# Nanobody mutations at the interface with a DUF4279 protein

The target was a DUF4279 domain-containing protein from Bacteroidota.

Target sequence: MTRIKLTFIIYGDMFNIDEFSEIINISPTDFAYKGDKLKFRVSTDTFWKYSFKDITSLYIGDSLKPLEKIVSPRIEEISSFIHKNNLKSIMRFKVETNKEPSPAIVFDNNIVKLLYKLNASIDLDLYIYD

Starting nanobody, numbered sequentially rather than by an antibody scheme: QVQLQESGGGLVQAGGSLRLSCAASGFTFSKSSMGWYRQAPGKEREFVAWILSKGATKYADSVKGRFTISRDNAKNTVYLQMNSLKPEDTAVYYCARGVYVDGKRKLYWGQGTQVTVSS

This is the structural model for those sequences.
């Protein structure tokens, strides 16, 4: 059985988290401003994160469908905000699977275009259990 | 003019509770993110909790599960419910508002309210 969890992360030196939340039209599941002093650590970046619910699928692209639905109507505004504020994105995939059947880790042309517009890198954590 | 007035501080025994209030004026409260910071004697001011205009919250690890930030947009007020208080929570607690100027975040502070937790 294959489980896939997507976390979408925007980060940089400084940006208005409330403004980004309004542009993307969802609230983050986690956030911090650079320099926020926590008891044992200080945030090194300003970040906005959204963790999607785990799915069962052999296809990594299925985990991106909820994000595509949210961002597609507003993709130009989101892309402009990311560029204006010198932000970077991470698409973090946690994939937990057995040896068989193996998941398809395929990023088709539409996914590649989305990642480019979001200035996104891929962070893939793959766990294979017997 | 922007004003932030904290209230609700006082002396409480360890394990007790307090609720802080911050009355805000001079800006569009419903569109602003708000927070609480604290400063113990001889220490730097530190983050406690933050609430975004749409209600998402963030807490310092030291207060997670014990403190709850909330807001009432009709009363232009942000609250901090503090439960299971410990002596290390003793500090002046400041209400804060975040503003962006030239791509930098600036915090505006209230006058502070003293919280003292006795063992």
């Amino acid at each position: 059985m294959t489980r896939i969890k997507l976390t979408f992360i925007i980060y940089g030196d400084m940006f208005n988290i409330d403004e980004f939340s309004e542009i993307i039209n969802i609230s983050p599941t986690d956030f911090a401003y650079k320099g926020d002093k926590l008891k044992f650590r200080v945030s090194t970046d300003t970040f906005w994160k959204y963790s999607f619910k785990d799915i069962t699928s052999l296809y990594i692209g299925d985990s991106l469908k909820p994000l595509e639905k949210i961002v597609s109507p507003r993709i130009e505004e989101i892309s402009s905000f990311i560029h204006k504020n010198n932000l970077k994105s991470i698409m973090r995939f946690k994939v937990e699977t057995n040896k068989e059947p193996s998941p398809a880790i395929v990023f088709d042309n539409n996914i590649v275009k989305l990642l480019y517009k979001l200035n996104a890198s891929i962070d893939l954590d793959l766990y294979i259990y017997d | 003019q922007v004003q932030l007035q904290e209230s609700g501080g006082g002396l409480v025994q360890a394990g007790g509770s307090l609720r802080l209030s911050c009355a805000a004026s001079g800006f569009t409260f419903s569109k602003s993110s708000m927070g609480w910071y604290r400063q113990a004697p001889g220490k730097e001011r530190e983050f406690v909790a933050w609430i975004l205009s749409k209600g998402a919250t963030k807490y310092a690890d030291s207060v997670k599960g014990r403190f709850t930030i909330s807001r009432d947009n009709a009363k232009n007020t942000v609250y901090l419910q503090m439960n299971s208080l410990k002596p290390e929570d003793t500090a002046v607690y400041y209400c804060a508002r975040g503003v962006y100027v030239d791509g930098k975040r600036k915090l505006y502070w209230g006058q502070g309210t003293q919280v003292t937790v006795s063992s």

Every structure and binding outcome here came from computation, not measurement.

## The CDR2 and CDR3 loops

The first design carried L52->Y in the binder's CDR2, and with it in the sequence, predicted affinity was far lower than at the start. L52 had nestled against target residues I17, D18, P28 and F31, a largely nonpolar patch. The tyrosine variant could not be placed reliably on the target, so its contacts were unknown. A rigid ring with a polar tip may have been too large for a space that suited leucine.

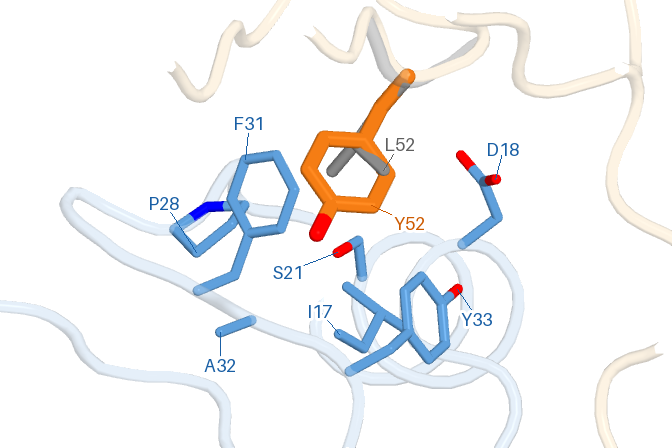
L52->Y laid onto the earlier design's pose, with the old side chain in gray, the new one in orange and target residues including I17, D18, P28 and F31 in blue. Only one of the repeated predictions is pictured each time, with dashes for its possible hydrogen bonds; only those that persist from model to model count as bonds in the text.

Set against the starting sequence, the design with K104->I in CDR3 was predicted to bind about the same. K104 had only grazed the target's M14, and isoleucine made no consistent contact. This side chain seemed to contribute little, whether charged or hydrophobic, and the mutation was not kept.

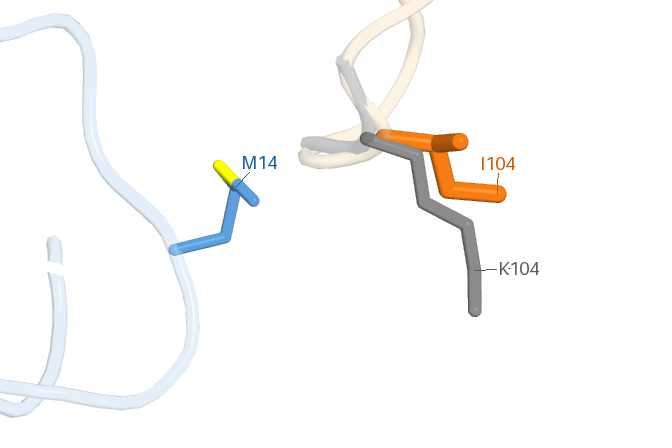
K104->I, shown with target residue M14.

The design with L52->M, back in CDR2, probably bound worse than the start, according to the prediction. No dependable pose emerged to show whether methionine retained leucine's contacts with the target's I17, D18, P28 and F31. Methionine is hydrophobic and similar in size, but unbranched and more flexible. Together with the tyrosine result, this suggested that leucine's shape mattered as well as its nonpolar character, and L52 stayed.

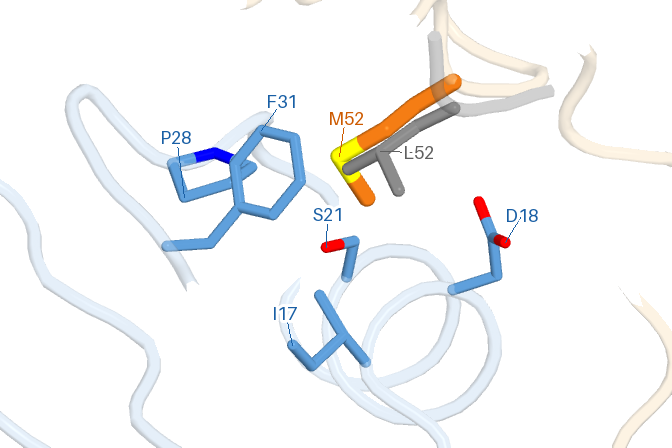
L52->M, shown with target residues I17, D18, S21, P28 and F31.

For the binder carrying Y100->F in CDR3, the modelled association was favored over that of the starting sequence. Y100 had rested against the target's M14, F15, N16 and Y33, with hydrogen bonds to Y33 and the backbone of F15. Phenylalanine, which lacks the hydroxyl, kept the packing and gave up those bonds. A hydroxyl must shed water to enter an interface, and here its bonds may not have repaid that cost. This became the best design so far.

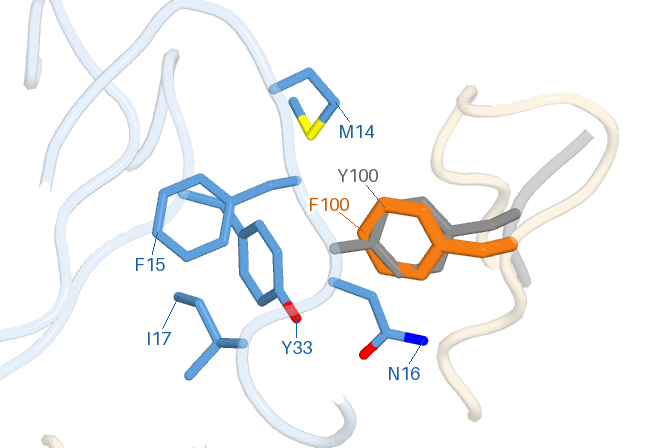
Y100->F, shown with target residues M14, F15, N16, I17 and Y33.

## CDR2 and the target's acidic helix

Computed affinity after adding K54->R in CDR2 turned out higher than that of the best design so far. K54 had touched the target's E22 and formed a hydrogen bond with N25. Arginine kept a bond to N25, lay against S21, E22 and N25, and gained a salt bridge with E22. Both side chains are positive, but arginine's broad guanidinium group probably spanned the helix and the adjoining loop more easily. R54 was carried forward alongside F100.

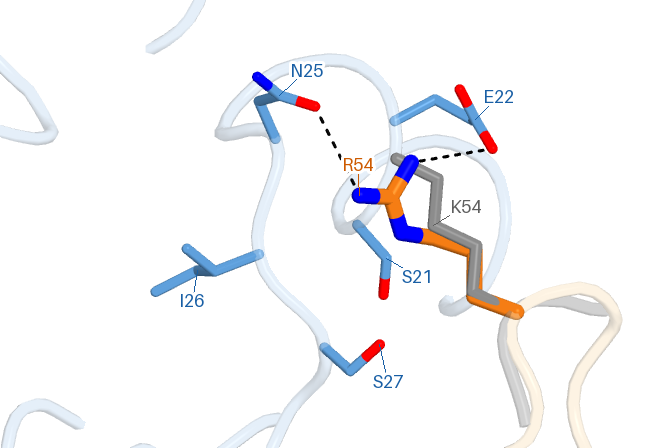
K54->R, shown with target residues S21, E22, N25, I26 and S27.

For the neighboring CDR2 mutation S53->T, the prediction was that binding went up. S53 had hydrogen-bonded to D18 of the target helix through both its backbone and its side chain. Threonine preserved those bonds and also packed against D18. Its extra methyl group plausibly filled a little space while leaving the hydroxyl available. The best design so far now held T53, R54 and F100.

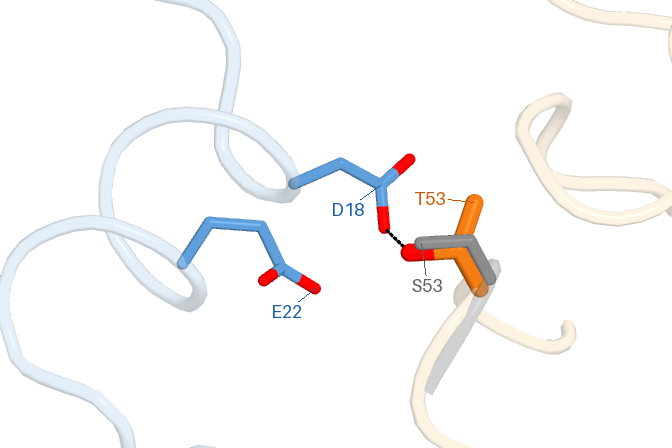
S53->T, shown with target residues D18 and E22.

## Around the target's F31, Y33 and D36

Once W50->E was introduced into CDR2, predicted affinity was far lower than for the best design so far. W50 had leaned on F31, an aromatic residue in a target strand. The glutamate variant gave no trustworthy pose from which to read contacts. A small, charged side chain was presumably a poor substitute for tryptophan's broad ring against this nonpolar surface, and the mutation was dropped.

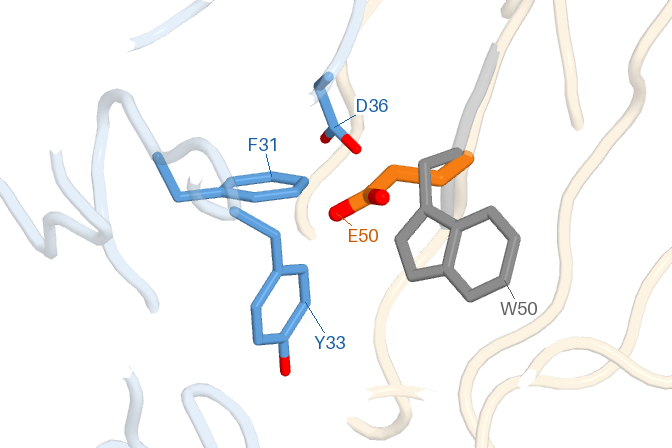
W50->E laid onto the earlier design's pose, with target residues F31, Y33 and D36.

The design with W50->D was expected to bind the target worse than the best design so far. Aspartate still touched the target's F31, but it placed a negative charge near the target's D36. Elsewhere, the binder's S33 lost its hydrogen bond to the target's D18. Charge repulsion and the loss of aromatic surface could have hurt both acidic variants, although only this one offered a reliable pose. W50 was retained.

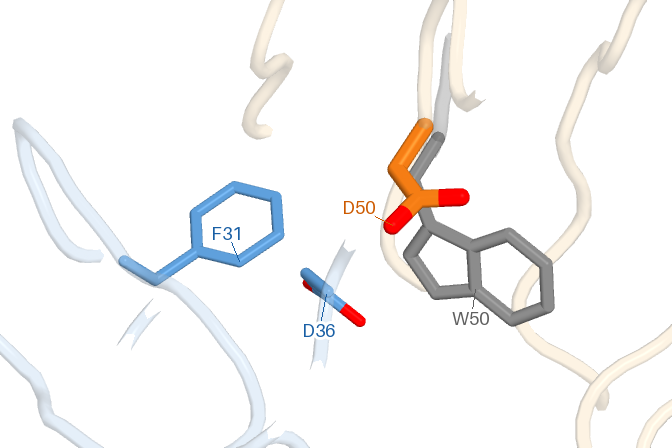
W50->D, shown with target residues F31 and D36.

With R105->K in CDR3, the nanobody probably bound far worse than the best design so far, as judged by the computation. R105 had packed against the target's Y33 and formed a salt bridge with D36, and lysine did the same. The contacts therefore did not explain the large drop. Keeping the charge was not enough, and arginine stayed.

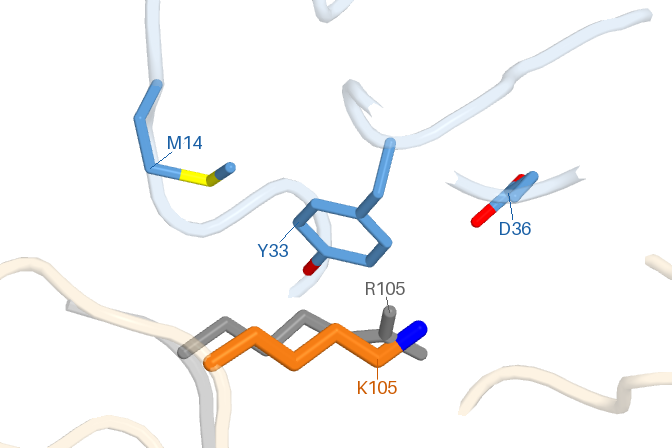
R105->K, shown with target residues M14, Y33 and D36.

For the design carrying R105->N, the modelled association was disfavored relative to the best design so far. The short, neutral asparagine still touched the target's Y33 but lost the salt bridge with D36. The bond from binder S33 to target D18 disappeared too. Those losses may have contributed, but the salt bridge could not be the whole story, since lysine had kept it and fared worse. The mutation was set aside.

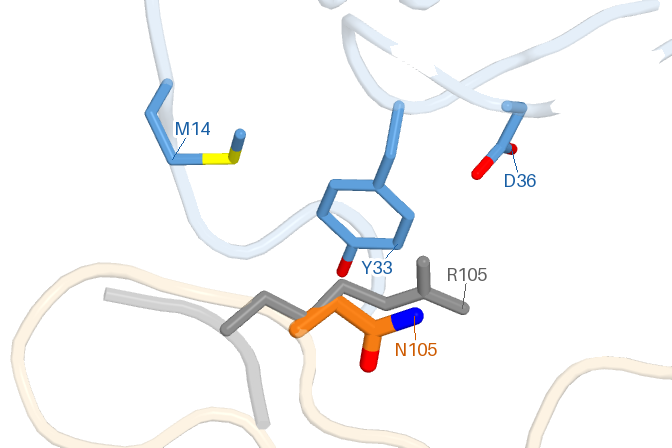
R105->N, shown with target residues M14, Y33 and D36.

Predicted affinity following F100->Y, which restored the starting residue in CDR3, came out lower. Like phenylalanine, tyrosine lay against the target's M14, F15 and N16. It regained the hydrogen bond to the F15 backbone but lost the contact with Y33. Phenylalanine had now been preferred both with and without T53 and R54, consistent with a site better suited to a plain ring, and it remained in place.

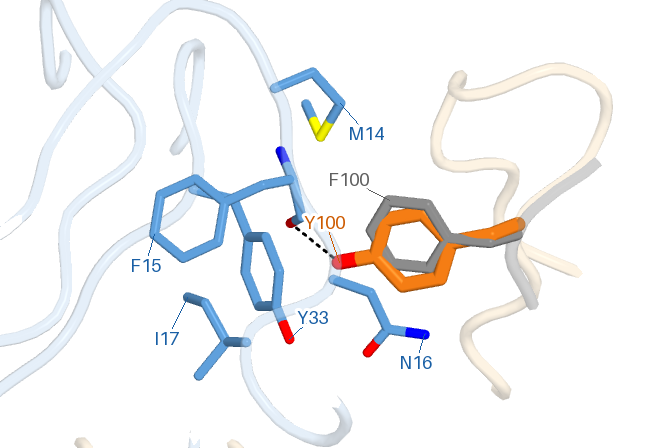
F100->Y, shown with target residues M14, F15, N16, I17 and Y33.

## CDR2 along the target's P28 to F31

The computed call for A56->L in CDR2 was that binding went down from the best design so far. Alanine had touched the target's P28 and F31, and leucine extended that footprint to T29 and D30. Meanwhile, the binder's R54 stopped packing against the target's E22. The larger side chain may have shifted the loop, gaining local contact at a neighbor's expense. Alanine was kept.

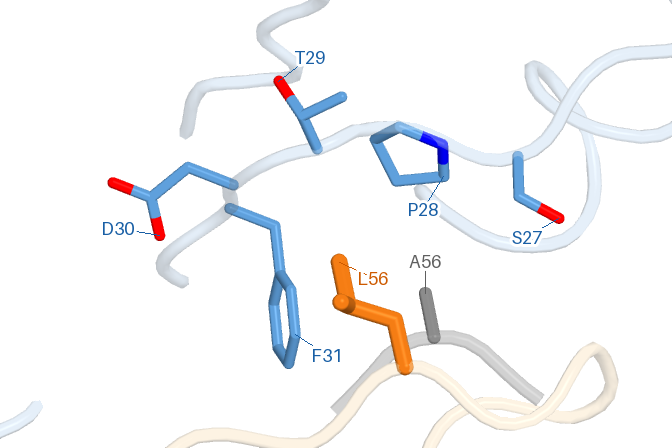
A56->L, shown with target residues S27, P28, T29, D30 and F31.

With K58->F in CDR2, expected affinity was far lower. K58 had formed a salt bridge with the target's D30 while resting on F31. Phenylalanine touched the target's F31, A32 and L38 but could not pair with the acid. The wider nonpolar contact apparently failed to compensate, so the binder kept lysine, which offered both a hydrocarbon stem and a charged tip.

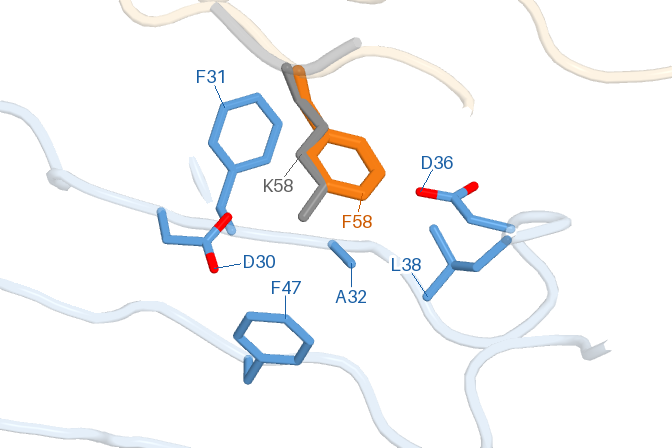
K58->F, shown with target residues including D30, F31, A32 and L38.

## Polar contacts across the CDRs

Compared with the best design so far, the design with R105->F in CDR3 was predicted to bind more weakly. Phenylalanine kept contact with the target's Y33 and added M14, but gave up the salt bridge to D36. Since lysine, asparagine and phenylalanine had all fallen short, the site perhaps favored arginine's combination of reach, charge and a flat end group. R105 stayed.

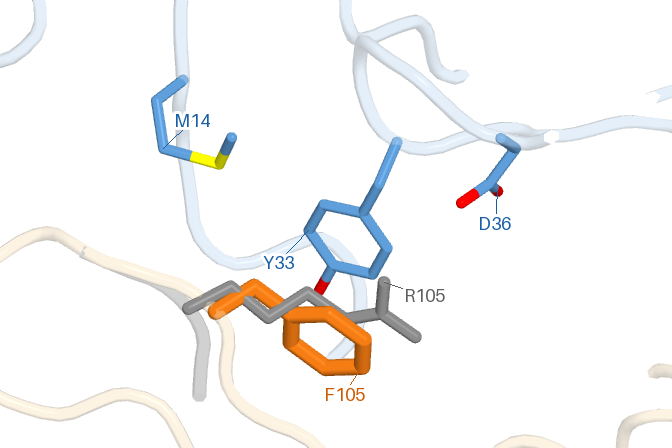
R105->F, shown with target residues M14, Y33 and D36.

The design with S33->N in CDR1 was likely, by prediction, to bind far worse than the best design so far. The binder's S33 had hydrogen-bonded to the target's D18, whereas asparagine only brushed the target's D18 and Y33. The binder's L52 also lost contact with the target's I17. The larger amide may have been unable to adopt serine's bonding geometry, disturbing nearby packing as well. The mutation was not kept.

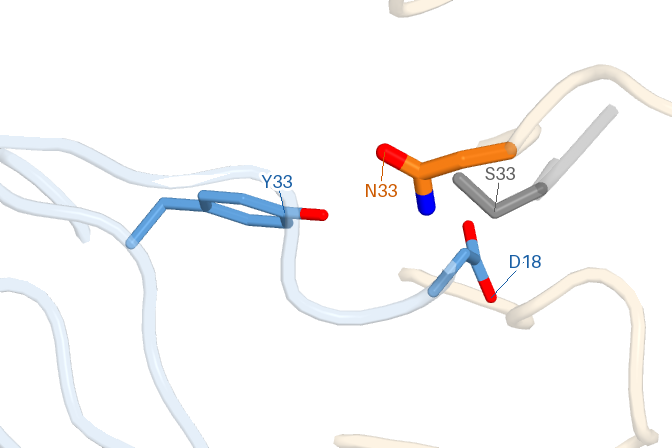
S33->N, shown with target residues D18 and Y33.

For the binder carrying R54->Y in CDR2, the modelled association was strongly disfavored relative to the best design so far. Tyrosine retained only packing against the target's E22. Gone were the salt bridge to E22, the packing against S21 and N25, and the hydrogen bonds to the side chain and backbone of N25. A neutral ring seemed unable to replace this polar network, and R54 remained.

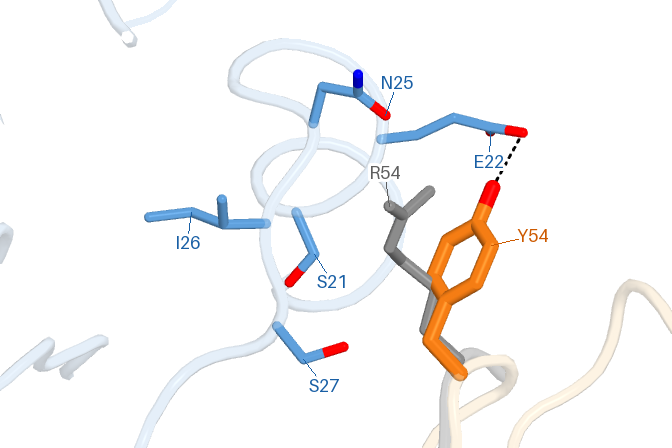
R54->Y, shown with target residues S21, E22, N25, I26 and S27.

## The whole interface

The best design overall combined S53->T, K54->R and Y100->F. It was predicted to bind far better than the start, with moderate confidence in the modelled interface.

Final sequence: QVQLQESGGGLVQAGGSLRLSCAASGFTFSKSSMGWYRQAPGKEREFVAWILTRGATKYADSVKGRFTISRDNAKNTVYLQMNSLKPEDTAVYYCARGVFVDGKRKLYWGQGTQVTVSS

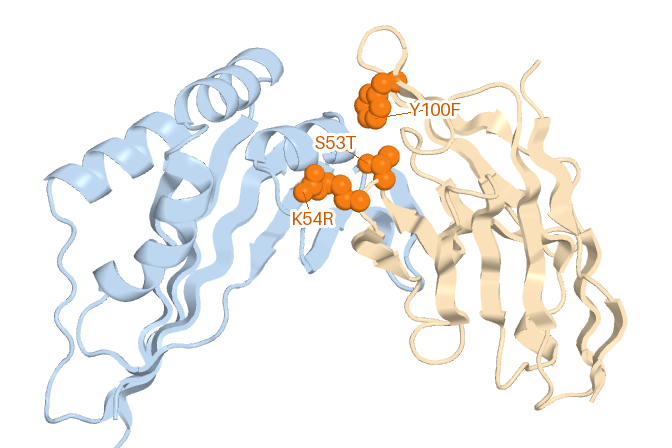
The whole final complex, with the target in pale blue, the binder in pale orange and the side chains of T53, R54 and F100 as orange spheres.

The predictions favored a binder that met the target's acidic residues with particular polar side chains. Small hydroxyl-bearing residues, S33 and T53, suited the target's D18. Arginines at binder positions 54 and 105 paired with the target's E22 and D36, and both outranked lysine, while binder K58 paired with target D30.

For nonpolar packing, the predictions favored binder W50 against target F31, binder L52 against the patch around target I17 and P28, and a small alanine at binder position 56. At position 100, they preferred phenylalanine against the target's M14 to N16 and Y33. Framework residues E44 and F47 also met the target's K37 and L38, respectively, but were never varied.

The changes to avoid, by these predictions, were acids at binder position 50, tyrosine or methionine at 52, larger side chains at 33 and 56, a ring hydroxyl at 100, and aromatic rings in place of the positive residues at 54, 58 and 105. What they favored were small refinements of side chains whose chemistry already matched the target.